# A nanobody against a Bacillota UPF0102 protein

A phenylalanine at the very end of the target chain sits among framework and CDR1 side chains of the starting nanobody. The target is the UPF0102 protein SAMN04515656_102210 from Bacillota, possibly one domain of it. All structures and binding effects here are model predictions, not experimental findings.

Target sequence: MSKKENKKKGDWGEGQALDILMGKGHCLLAKNYRCKMGEVDLITRLGDTIVFTEVKYRSGLAYGTPGQAVDYRKQRHIVNTALCYIKQKHLFQENVRFDVIELLDSKEGLVANHIENAFLMAF

Starting nanobody: QVQLVESGGGLVQAEGSLRLSCLVSGDIYNYLMVGWYRQAPGKQREFVARIFVNSEIDYADSVRGRFTISKDNSKKTLYLQMGSLQPEDTAVYYCRLMGLESYWGQGTQVTVSS

Structure prediction before any mutation:
């Protein structure tokens, strides 16, 4: 599969994930936000909460494994990118949440698993 | 569920020092930062200092060089060491945790006399 075809599939997957979030009342703030510390696929607002969502396009038997599939280093990059965004936009009064959306392209169509509050940082 | 309890406030003379503590109790997950804010009479609550979950620290310009924020994770305690205190530092000081919800302490009074 060419790099253009992989990018189109990734963009399509992020579009499906965004549709799911908007159907749940989220408003889009940014797509593919990048800073020196990393990248976050989708940033949305849901009420008083800024939600940082990682989109995973999966196939096969790994479907349904909740946020444990986002390893520690990836979680740290997502958190650090969220800090960049919060600082840049001065969003220090809001709440924050980290989500994962897993997309599985099965023979019966697209299946989505939205894992809210998918990884946690303890004090 | 989650509680933040400040202590260490009081009356101090100008140029004096004071250390505030904030005990964080309960199960806390999904936070991005902890910090101190203050509110002087008739003014809006303002930022003082914060520590992000990645250990990066920010200070308000008005306190940079005079105040030091730190934390002890084993004791679940946030600290604010305040030095070279001036009357304009007089305020109620609040600790805050930013995460899935915003948690605030009830505040501790700091009064700096001339």

Numbering is sequential along each chain, not by an antibody scheme. Besides the tail ending in F123, the site includes a target helix (N80, L83, I86, K87), a loop (F92 to E94) and a strand (N95 to F98). Each candidate makes one swap in the best design so far and is compared with it.

## The target's tail and strand

Binder Y29 in CDR1 rests against target L120. What does Y to L at position 29 do?

Result: The swap is predicted to be strongly deleterious, and no reliable complex emerges. Leucine could in principle pack against another leucine, so hydrophobicity alone seems insufficient here.

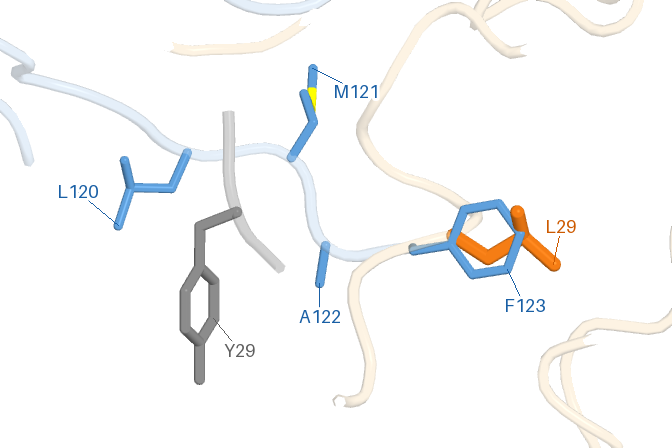
Y to L at position 29 near target L120 to F123, with the old side chain gray, the new one orange and target residues blue. Throughout, dashed lines are the polar contacts of just the one model drawn; the text goes by what most predictions agree on, which may be fewer bonds.

Binder G99 in CDR3 forms a backbone hydrogen bond with target V96. How does G to T at position 99 fare?

Result: It is predicted to diminish binding sharply, leaving no dependable pose. Glycine takes little room and allows unusual backbone angles, and this close approach to the strand may need either property.

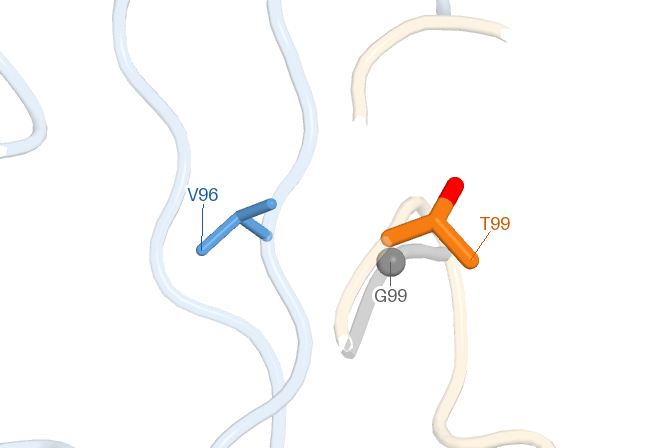
G to T at position 99, with target V96.

Binder Y31 in CDR1 lies against target M121, A122 and F123, and its backbone hydrogen-bonds to that of M121. What follows from Y to V at position 31?

Result: The swap is predicted to be neutral and is not kept. V31 only grazes M121 and F123, while binder I28 and K76 lose contact with F123. A small nonpolar side chain apparently suffices, despite the reduced packing.

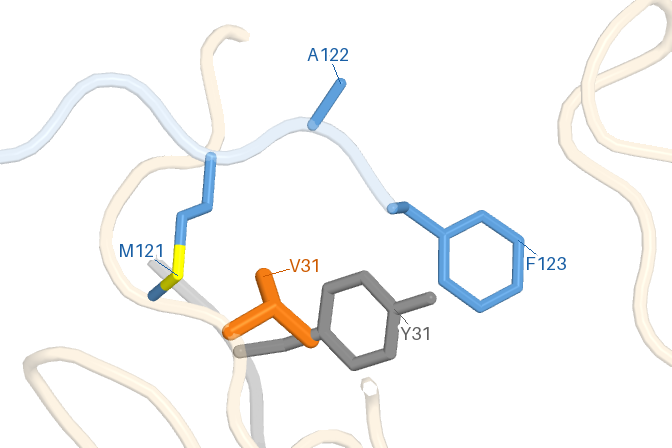
Y to V at position 31, with target M121, A122 and F123.

Binder S102 in CDR3 hydrogen-bonds to target N95 through both side chain and backbone. What is the effect of S to F at position 102?

Result: This candidate is predicted to be deleterious. F102 lies along target Q93, E94 and N95 and keeps the backbone bond, but the hydroxyl's bond is gone. Binder N30 also loses its backbone bond to target M121, and binder V53 its packing there. A ring is probably a poor trade on so polar a surface.

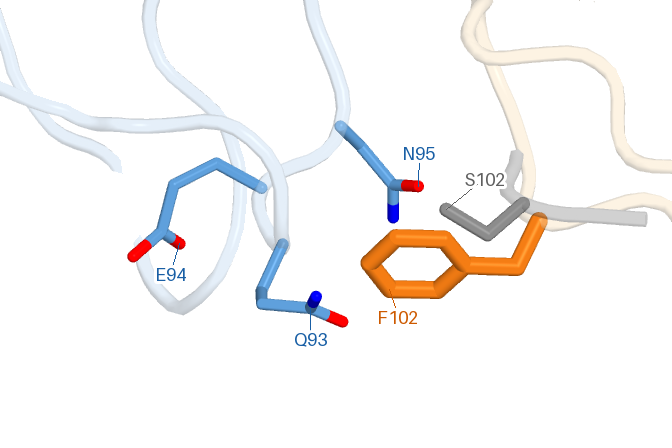
S to F at position 102, with target Q93, E94 and N95.

## CDR2 and the helix

Binder N54 hydrogen-bonds to target N80 and touches L83. What happens with N to L at position 54?

Result: The swap is predicted to diminish binding. L54 contacts target V79 and N80, but has no amide to pair with N80. The hydrogen bond seems to be worth more than the new packing.

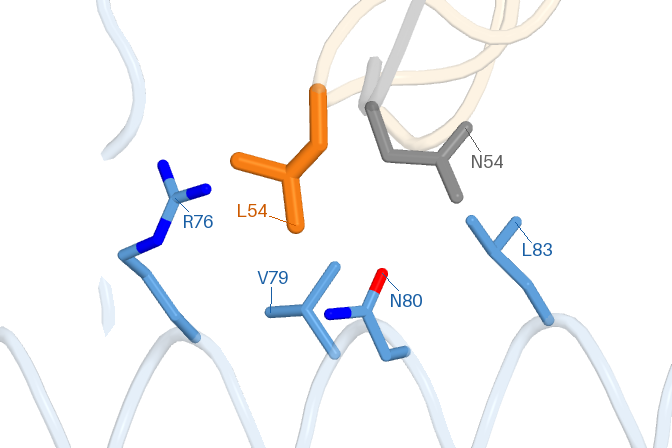
N to L at position 54, with target V79, N80 and L83.

Binder F52 nestles against target L83, K87 and F92. How does F to K at position 52 compare?

Result: A strongly deleterious effect is predicted, and the complex cannot be placed with confidence. The likely cause is twofold: a ring leaves a hydrophobic patch, and a positive charge arrives beside target K87.

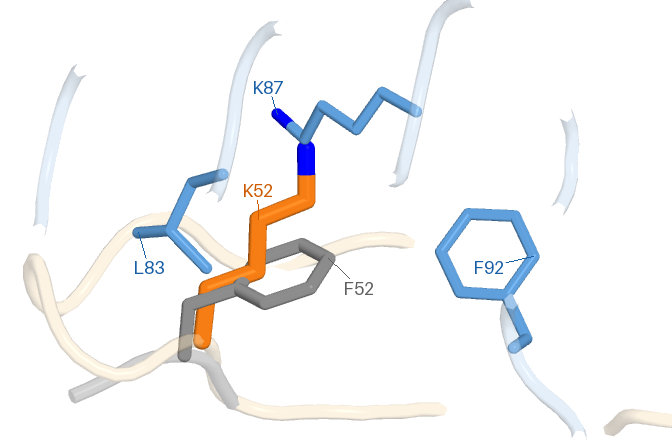
F to K at position 52, with target L83, K87 and F92.

## CDR1 beside M121

Binder Y31 is still in place against target M121, A122 and F123. What does Y to K at position 31 do?

Result: It is predicted to diminish binding greatly, with no trustworthy pose. Since valine is tolerated, losing the ring is unlikely to be the whole cause. A charge among three nonpolar target residues is the more plausible problem.

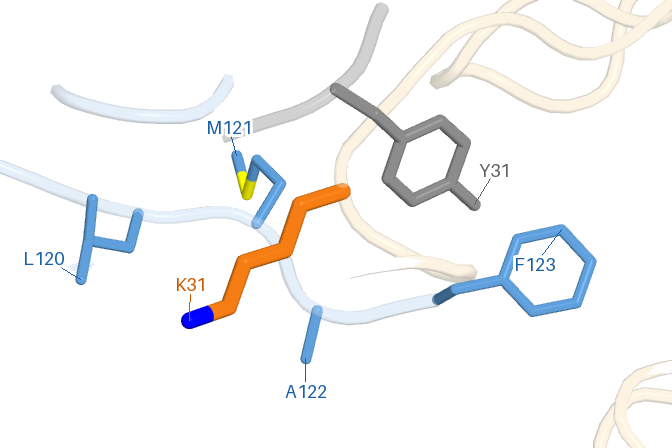
Y to K at position 31, with target L120 to F123.

Asparagine offers an uncharged alternative to the same tyrosine on the target's tail. What comes of Y to N at position 31?

Result: This too is predicted to be strongly deleterious and gives no reliable complex. Asparagine is close to valine in size, so the variants together suggest that this position needs nonpolar surface more than bulk.

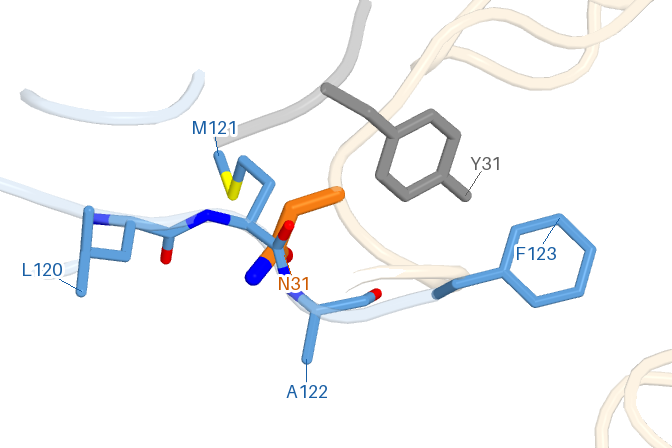
Y to N at position 31, with target L120 to F123.

## CDR3 along the strand

Binder L100 leans on target R97 and N117. What is the effect of L to A at position 100?

Result: The swap is predicted to boost binding, and this candidate becomes the best design so far. A100 forms a backbone hydrogen bond with target V96. Binder N30 now touches target R97 and bonds to the backbone of F98, while binder I28 replaces N30 as a backbone partner of target M121. Binder Y31 loses contact with A122, and V53 with M121. The smaller side chain may let CDR3 settle closer to the strand.

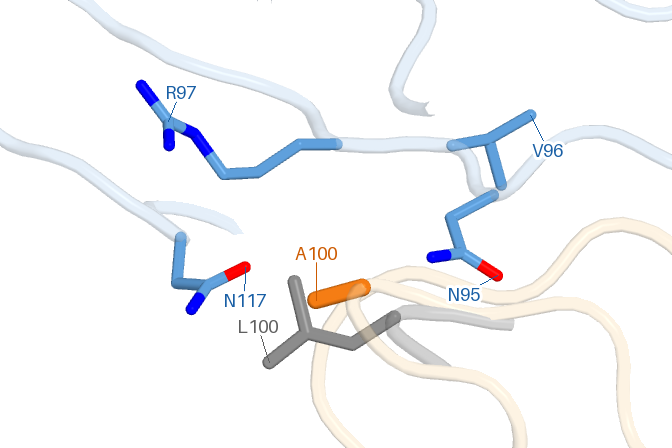
L to A at position 100, with target N95, V96, R97 and N117.

## Around the tail and helix

In the design carrying A100, binder Y29 touches target N117 and L120. How does Y to K at position 29 fare?

Result: The prediction is neutral, so tyrosine stays. K29 still packs against L120 and forms a backbone bond with target M121, which binder I28 loses. Lysine and tyrosine both offer a long body with a polar tip, which leucine lacks. That may explain the contrast, although leucine was tried in a different background.

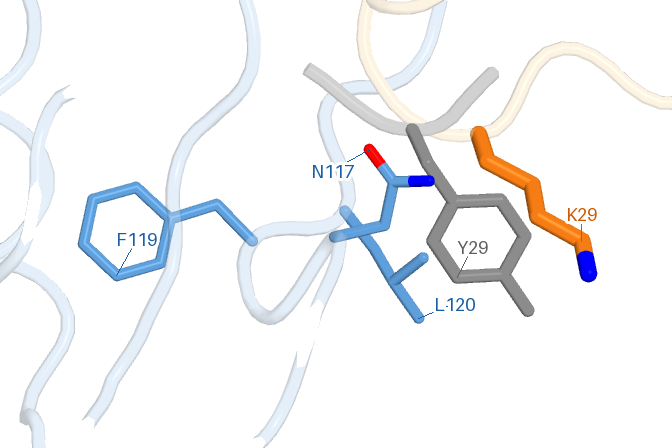
Y to K at position 29, with target N117, F119 and L120.

Binder I28 packs against target F123 and pairs with the backbone of M121. What follows from I to V at position 28?

Result: It is predicted to be deleterious. V28 keeps the backbone bond but no longer reaches F123. Binder N30 also loses contact with target N117, and binder R96 its bond to the backbone of E94. Isoleucine's extra carbon probably helps enclose the terminal ring.

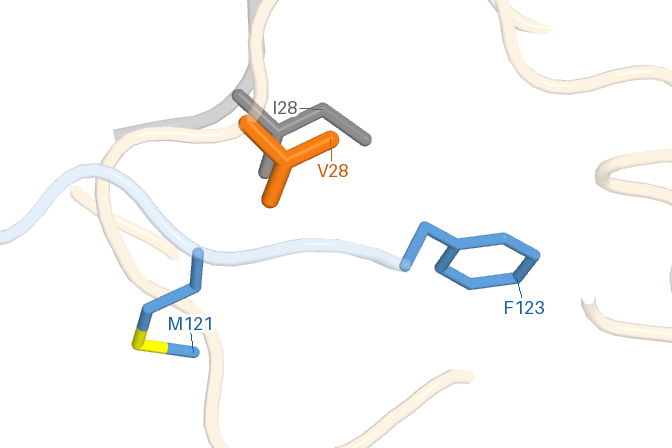
I to V at position 28, with target M121 and F123.

Binder E56 in CDR2 forms a salt bridge with target K87. What happens with E to Y at position 56?

Result: This candidate is predicted to diminish binding. Y56 hardly meets K87, and losing the charge pair is the simplest explanation.

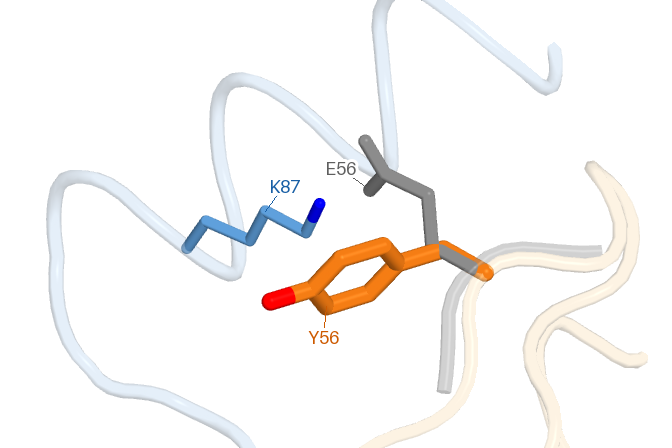
E to Y at position 56, with target K87.

## Between helix and strand

Binder L32 in CDR1 reaches target A82 and I86 on the helix and V96 and F98 on the strand. What does L to I at position 32 do?

Result: The swap is predicted to be beneficial and is carried forward with A100. I32 keeps V96 and F98, and meets L83 in place of A82 and I86. Binder Y29 and Y31 gain backbone bonds to target M121, and the backbone bond of I28 moves from M121 to F123. Binder N30 gives up its contacts with R97 and F98. Branching nearer the backbone may favor an extended CDR1 that pairs better with the tail.

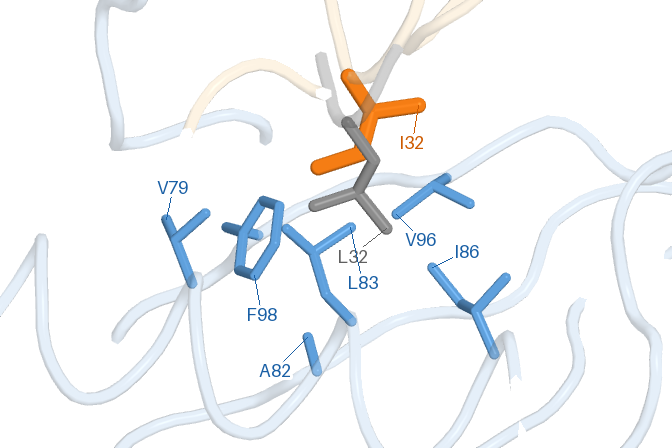
L to I at position 32, with target A82, L83, I86, V96 and F98.

Binder M98 in CDR3 now lies against target E94 and N95. How does M to I at position 98 compare?

Result: It is predicted to boost binding and joins I32 and A100 in the best design so far. I98 contacts target Q93, and binder R96 loses its bond to the backbone of F92. These contacts do not explain the gain, though a less flexible side chain might steady CDR3.

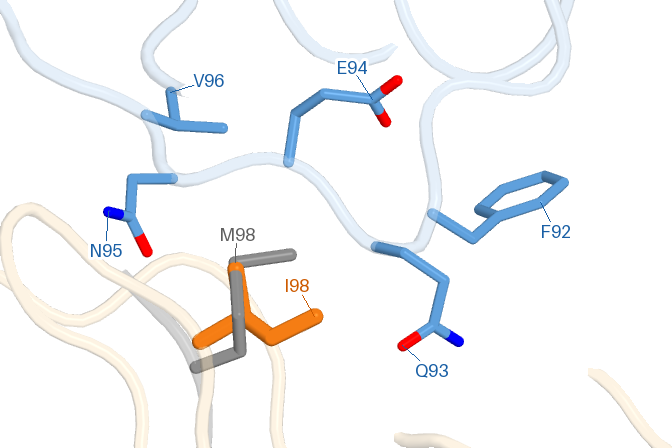
M to I at position 98, with target F92 to V96.

## Near F123 and the helix

Binder L97 in CDR3 only brushes target F123. What comes of L to G at position 97?

Result: A large deleterious effect is predicted, with no credible pose. So faint a contact hardly accounts for this. Leucine may instead support the nanobody's own structure, which glycine would loosen.

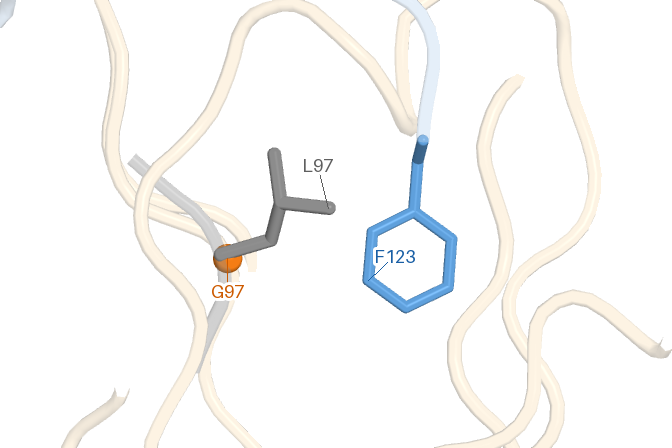
L to G at position 97, with target F123.

Binder F52 still touches target L83, K87 and F92. What does F to K at position 52 do with I32, I98 and A100 present?

Result: Again it is predicted to diminish binding sharply. K52 makes no consistent target contact. The salt bridge from binder E56 to target K87 disappears, as does the backbone bond from binder I28 to F123. Gains elsewhere apparently cannot compensate for a charge in place of this ring.

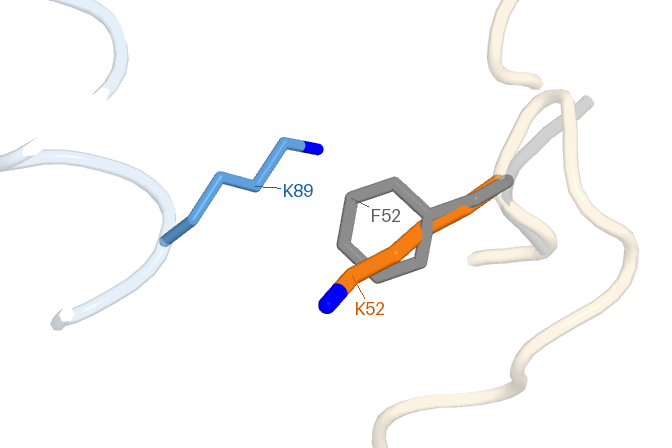
F to K at position 52, with target K89.

Binder V53 in CDR2 touches target M121. What is the effect of V to M at position 53?

Result: The swap is predicted to be deleterious. M53 keeps M121 and reaches target V79, while binder N30 gains contact with M121 and S102 a backbone bond to N95. However, binder Y31 loses both its packing and its backbone bond with M121, and I28 its backbone bond with F123. The longer side chain may disturb the pairing of CDR1 with the tail.

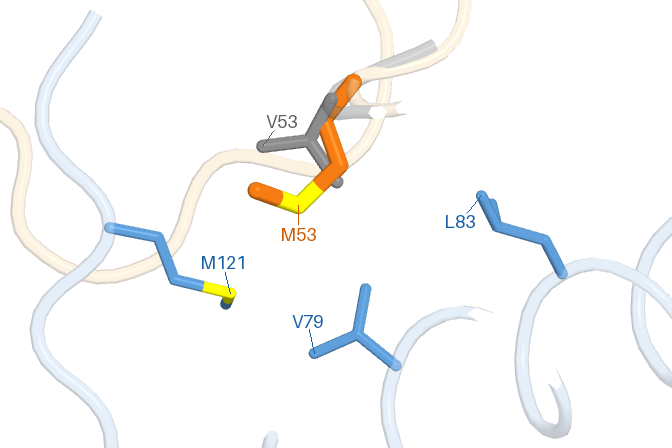
V to M at position 53, with target V79, L83 and M121.

## What this target wants

The best design overall carries L to I at position 32, M to I at position 98 and L to A at position 100. It is predicted to bind far better than the start, with a confidently modelled interface.

Final nanobody: QVQLVESGGGLVQAEGSLRLSCLVSGDIYNYIMVGWYRQAPGKQREFVARIFVNSEIDYADSVRGRFTISKDNSKKTLYLQMGSLQPEDTAVYYCRLIGAESYWGQGTQVTVSS

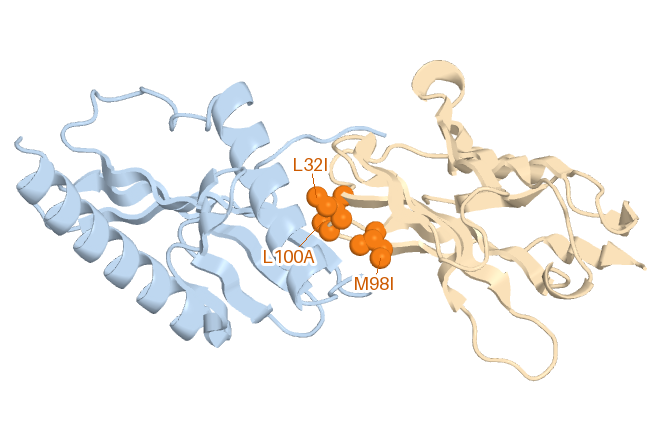
The final complex, with the target pale blue, the binder pale orange and side chains that differ from the start as orange spheres.

At the target's tail, the predictions favor CDR1 backbone pairing with M121 and F123, with nonpolar side chains close by: isoleucine at binder position 28, tyrosine or valine at 31, and a compact valine at 53. Position 29 accepts tyrosine or lysine.

Toward the helix, they favor binder I32 and F52 on the hydrophobic surface around target L83, flanked by binder N54 bonding to target N80 and binder E56 pairing with target K87.

Along the strand, they favor small binder residues: G99 and A100 pairing with the backbone of target V96, and S102 bonding to N95. Isoleucine is preferred to methionine at 98, beside target Q93.

The predictions argue against lysine or asparagine at binder position 31, lysine at 52, leucine at 29, glycine at 97 and threonine at 99. They also discourage shortening I28, lengthening V53, or trading the polar contacts at 54, 56 and 102 for larger, more hydrophobic side chains.